Interviewer: The target is a DUF2254 domain-containing protein from Sphingomonas: MDEDLYHAKRMEMIGGFFQVVLLASETEIDGERHAYINSTLAVDAIEHLLAAIIESSPHIKTRKDIRAITEMFEKRLRLGIEHLRQEFDRTGRRPFPVINAN

The starting antibody Fv is: VH: QVQLQESGGGLVQPRGSLKLSCAASGFTFSDYEMNWVRQAPGKGLEWVARISDKADNYATYYADSVRDRFTISRDDSQSMLYLQMNNLKTEDTGIYYCVRESNLGAFNYWGQGTTLTVSS VL: DIQLTQSPSSLAVSAGEKVTMNCKSSQNPLHSYYNIYSIAWYRQKPGQSPKLLIYWASRRDSGVPDRFTGSGSGTDFTLTISSVQAEDLAVYYCKQYGPDDTFGGGTKLEIK

Designer: Every structure and outcome here is computed, and none is measured.

Interviewer: With each chain numbered sequentially, H: and L: marking the antibody and target residues unprefixed, what does H:N103I do?

Designer: Predicted binding is reduced. In CDR-H3, the asparagine rests against H34 and hydrogen-bonds to the A35 backbone. Isoleucine's side chain cannot make that bond, which may be why the mutant has no reliable pose.

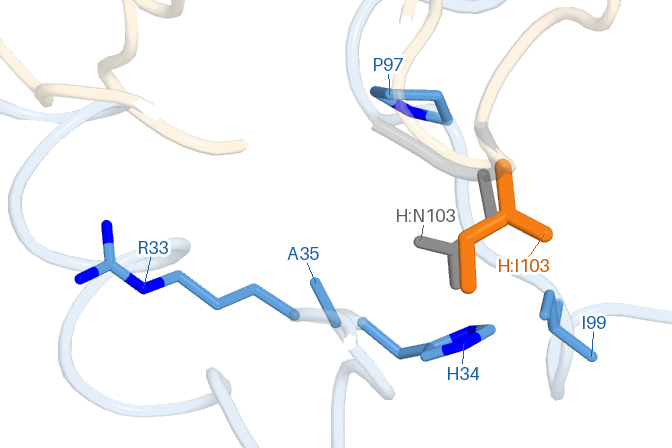
H:N103I overlaid on the earlier pose near H34 and A35, with the old side chain gray, the new orange and target residues blue. Each close-up shows one of several predicted models, with close polar atoms joined by dashes; only those that persist from model to model count as bonds in the text.

Interviewer: What about H:F107N+H:Y109V?

Designer: The pair is predicted to be harmful. These CDR-H3 aromatics only graze R93 and E32, respectively, yet the mutant cannot be placed confidently. They may support the loop's shape.

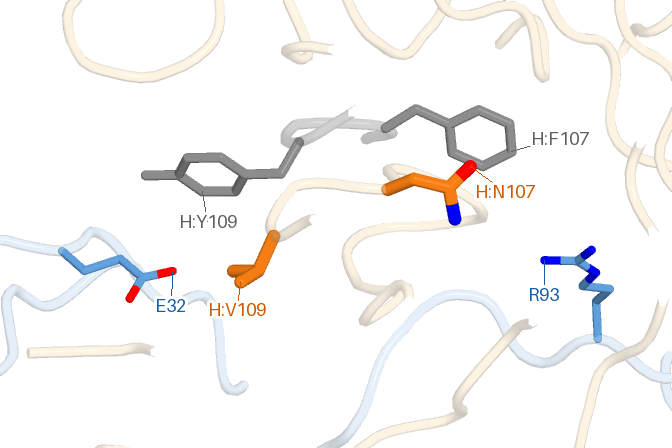
H:F107N+H:Y109V with target E32 and R93.

Interviewer: And H:D56N, in CDR-H2?

Designer: Predicted binding is improved, making this the current lead. The aspartate has no stable contact, and the neutral asparagine merely brushes F88. Elsewhere, L:Y33 gains packing on H83 and L84, and L:N35 on F18. The local contacts don't explain the gain.

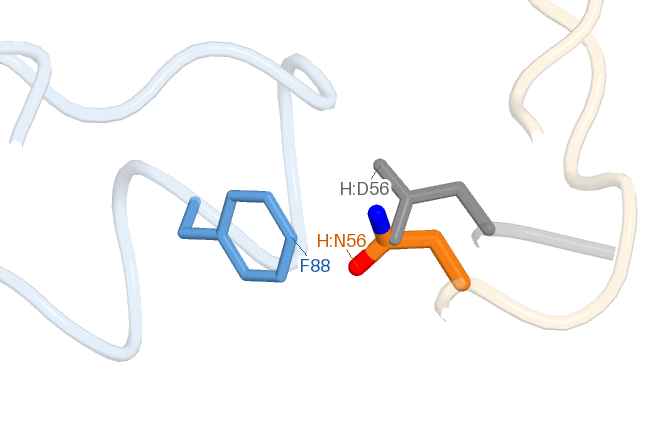
H:D56N beside target F88.

Interviewer: How does L:L30Y+L:I36P fare in CDR-L1?

Designer: It is predicted to be strongly advantageous and becomes the current lead. Where leucine made no lasting contact, L:Y30 lies against H7 and bonds to R10 through its backbone. L:P36 keeps isoleucine's contact with M11 and adds G15. L:N35 gains a hydrogen bond to Q19, though L:S62 loses one to E28. Proline may stiffen the loop against this helix, but neither substitution can be credited separately.

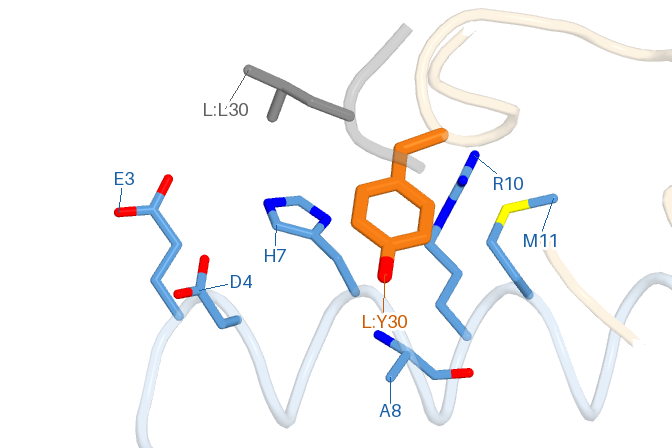
L:L30Y near target H7, R10 and M11.

Interviewer: What happens with L:S38F?

Designer: Predicted binding is reduced. This CDR-L1 serine has no steady contact. Phenylalanine reaches L22 and P97, but L:Y97 stops packing on R94, so the ring may disturb its neighbors.

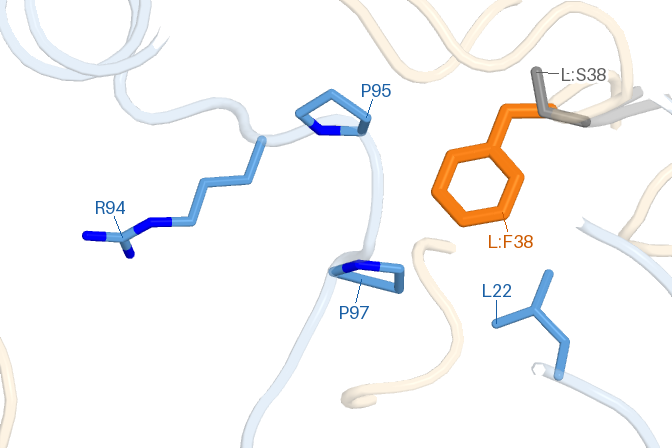
L:S38F among target L22, R94 and P97.

Interviewer: Take H:L104I+L:Y30K.

Designer: Together they are predicted to be helpful, and the current lead now carries both. In CDR-H3, isoleucine retains leucine's contacts with R33 and H34 but drops A35. Lysine preserves the H7 packing and backbone bond to R10, while L:P29 newly meets H7. Its positive charge might suit nearby E3 and D4, although no salt bridge appears and its contribution isn't isolated.

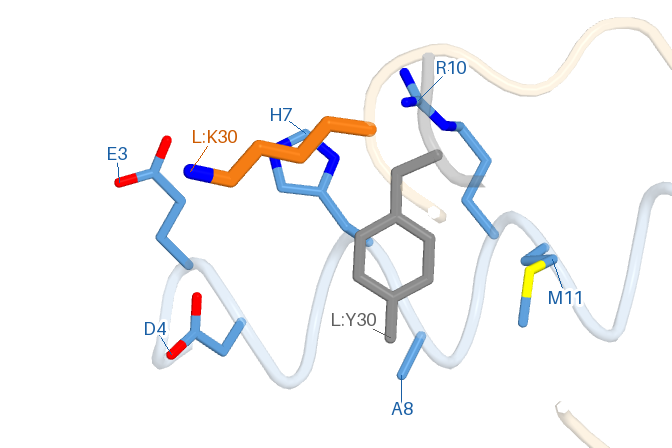
L:Y30K near target E3, D4, H7 and R10.

Interviewer: What comes of H:N103I+L:R60L?

Designer: Predicted binding is sharply reduced. Isoleucine touches H34 and V98 but gives up asparagine's packing and hydrogen bond at A35. In CDR-L2, arginine's backbone bond to R33 gives way to a glancing leucine contact. L:K30 also loses its bond to R10.

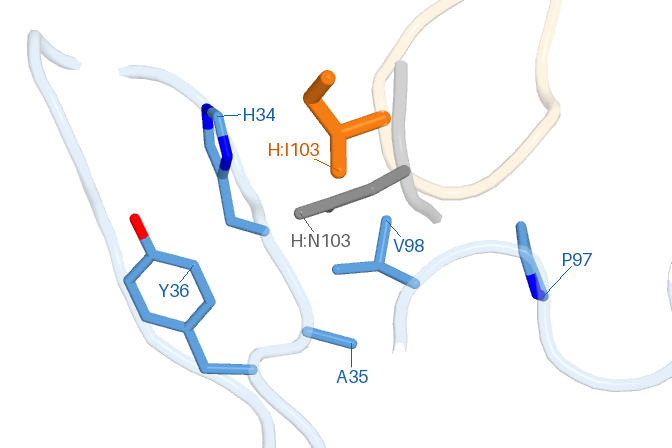
H:N103I beside target H34, A35 and V98.

Interviewer: How does L:S38F behave in the current lead?

Designer: It is predicted to be damaging here too. The ring again reaches L22 and P97, where serine had no hold, while hydrogen bonds from L:N35 to Q19 and from L:Y97 to the R94 backbone disappear. The added packing seems a poor trade.

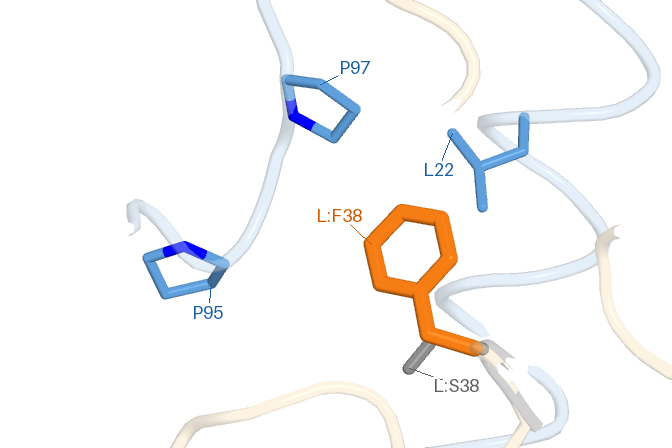
L:S38F with target L22, P95 and P97.

Interviewer: And L:P99N, in CDR-L3?

Designer: This substitution is predicted to be harmful. Proline skims E87, R90, T91 and R93, and asparagine skims all but E87. Farther away, the L:K30 bond to R10, the L:N35 bond to Q19 and L:Y34's packing on R94 are lost. Proline's rigidity may matter more than its contacts.

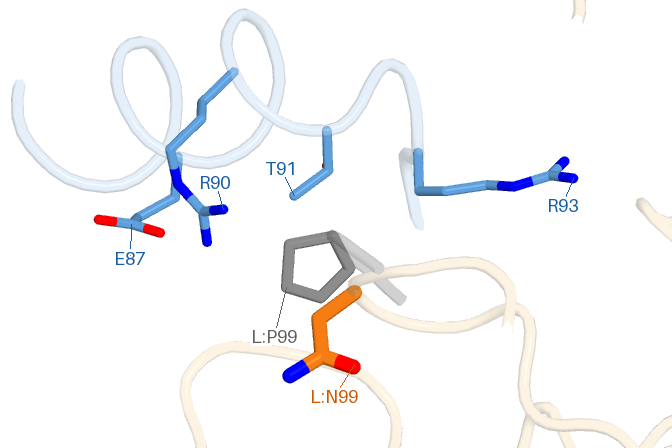
L:P99N near target E87, R90, T91 and R93.

Interviewer: What does H:Y32I+H:N103I give?

Designer: Predicted binding is reduced. In CDR-H1, isoleucine loses tyrosine's faint contacts with E32 and H34. H:I103 again lacks the A35 bond, consistent with a need for a polar side chain. L:P29 also leaves H7, and L:K30 no longer bonds to R10.

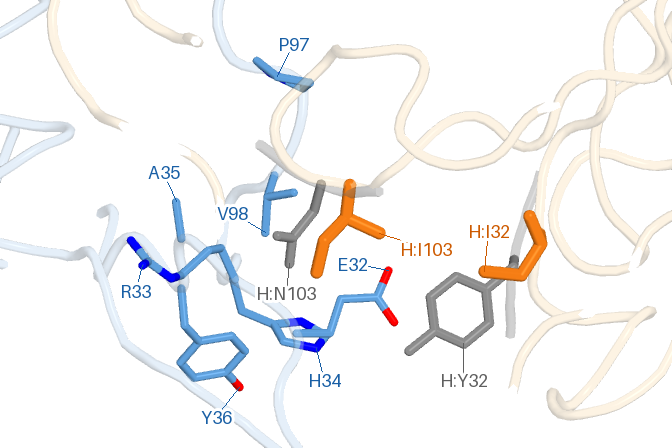
H:Y32I+H:N103I near target E32, H34 and A35.

Interviewer: Suppose the mutant is H:N103I+L:K30Y.

Designer: That is predicted to be severely damaging. H:I103 adds Y36 but loses A35. Tyrosine stays on H7 and trades the R10 backbone bond for a hydrogen bond to D4, while L:P29 comes off H7. Tyrosine served in an earlier lead, so I suspect H:N103I, though both may contribute.

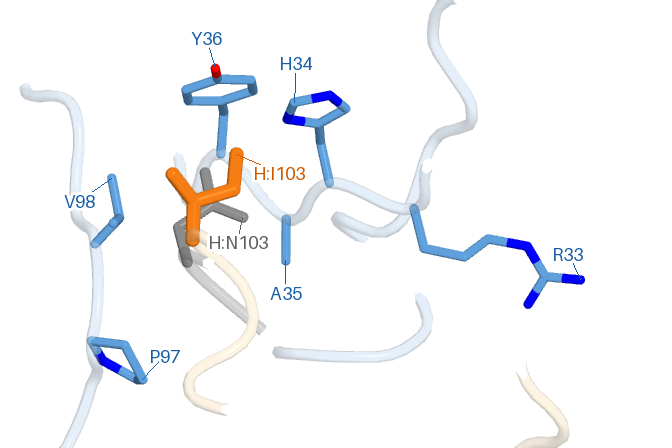
H:N103I among target H34, A35, Y36 and V98.

Interviewer: How about L:Y33W+L:S38F?

Designer: Predicted binding is reduced. In CDR-L1, tryptophan covers the same G80, H83 and L84 patch as tyrosine, and phenylalanine adds P97. L:Y97 and L:P99 gain backbone bonds to R93 and T91, but the bonds from L:K30 to R10 and L:Y97 to R94 vanish. L:S38F alone could account for the decline.

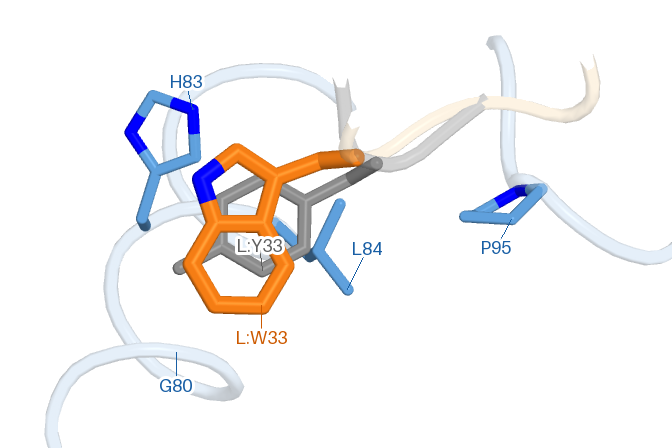
L:Y33W against target G80, H83 and L84.

Interviewer: And L:S32P+L:Y33W?

Designer: This combination is predicted to be very harmful. Position L:32 shifts from brushing I14 to brushing H83. Tryptophan abandons G80 and H83, keeps L84 and moves onto E87 and R93 through P95. L:Y34 loses its hold on R93, and L:K30 its R10 bond, suggesting a rearranged CDR-L1.

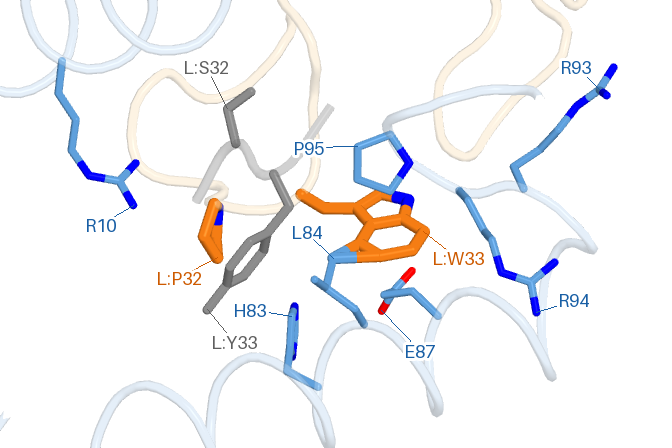
L:S32P+L:Y33W near target H83, L84, E87 and R93.

Interviewer: What is the outcome for L:P36K+L:Y97F?

Designer: Predicted binding is greatly reduced, and no dependable pose emerges. Proline sat against M11 and G15, possibly too snugly for a long, charged lysine. In CDR-L3, tyrosine packed on R93, R94 and P97 and hydrogen-bonded to the R94 backbone, and phenylalanine lacks its hydroxyl. Either change could be responsible.

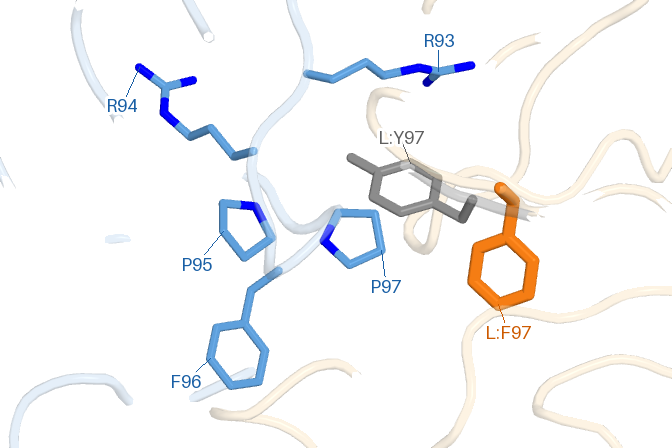
L:Y97F overlaid on the earlier pose beside target R93, R94 and P97.

Interviewer: Where does L:S32P+L:D61A land?

Designer: It is predicted to be damaging. Proline grazes R10 as well as serine's I14, and in CDR-L2 alanine loses aspartate's light touch on R33. Removing a negative charge near that arginine might hurt, but such faint contacts settle little.

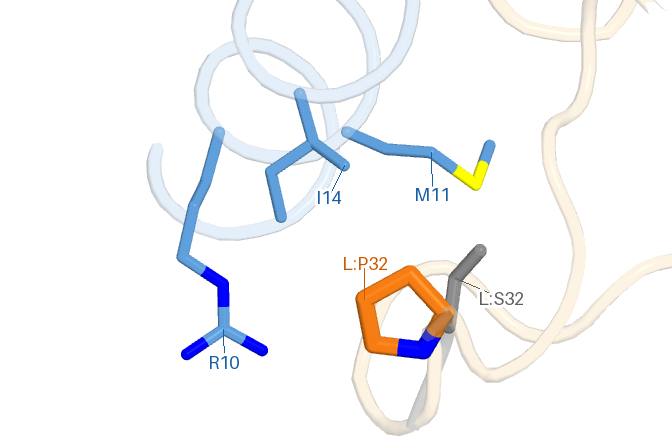
L:S32P near target R10, M11 and I14.

Interviewer: What does L:R59H do?

Designer: Predicted binding is reduced. This CDR-L2 arginine forms a salt bridge with E26, despite the like charge of R33 nearby. Histidine, shorter and mostly neutral, packs on L23 instead. The L:N35 bond to Q19 and L:R60 bond to R33 also go. A new L:D100 salt bridge to R90 and an L:P99 backbone bond to T91 apparently don't compensate.

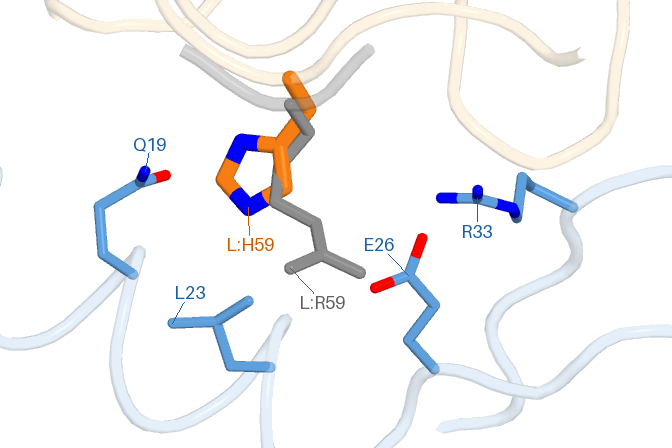
L:R59H among target L23, E26 and R33.

Interviewer: Which design is best overall?

Designer: The one carrying H:D56N+H:L104I+L:L30K+L:I36P. Its modelled interface is confident, and predicted binding is greatly improved over the start: VH: QVQLQESGGGLVQPRGSLKLSCAASGFTFSDYEMNWVRQAPGKGLEWVARISDKANNYATYYADSVRDRFTISRDDSQSMLYLQMNNLKTEDTGIYYCVRESNIGAFNYWGQGTTLTVSS VL: DIQLTQSPSSLAVSAGEKVTMNCKSSQNPKHSYYNPYSIAWYRQKPGQSPKLLIYWASRRDSGVPDRFTGSGSGTDFTLTISSVQAEDLAVYYCKQYGPDDTFGGGTKLEIK

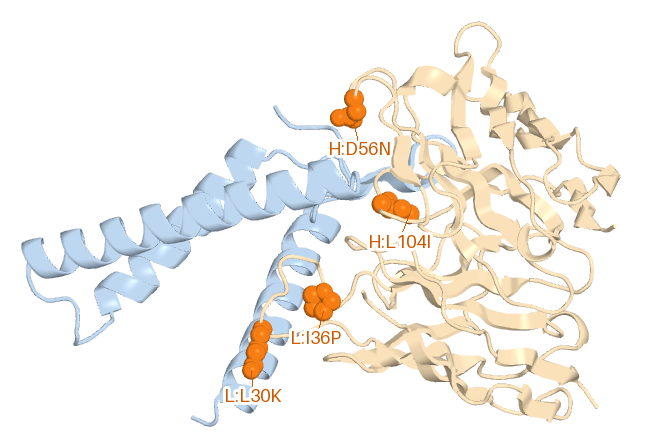
The final complex, with the target pale blue, the antibody pale orange and side chains differing from the start as orange spheres.

Interviewer: So what does this target want from a binder?

Designer: The predictions favor complementary charges: H:E101 and L:D101 at R93, H:R100 at E32, and L:R59 at E26. They favor polar side chains that bond to the target's backbone, notably H:N103 at A35 and L:Y97 at R94, with hydrophobic H:I104 against R33 and H34.

Along the helix from H7 to Q19, they favor lysine or tyrosine at L:30, compact proline at L:36, and L:N35 bonding to Q19. Aromatics suit L:33 against H83 and L84, and L:56 against L22 and L23. Neutral asparagine is preferred to aspartate at H:56.

They disfavor isoleucine at H:103, phenylalanine at L:38, histidine at L:59 and asparagine at L:99. Proline at L:32, tryptophan at L:33 and replacing H:F107 and H:Y109 also look risky, though that evidence comes only from paired substitutions.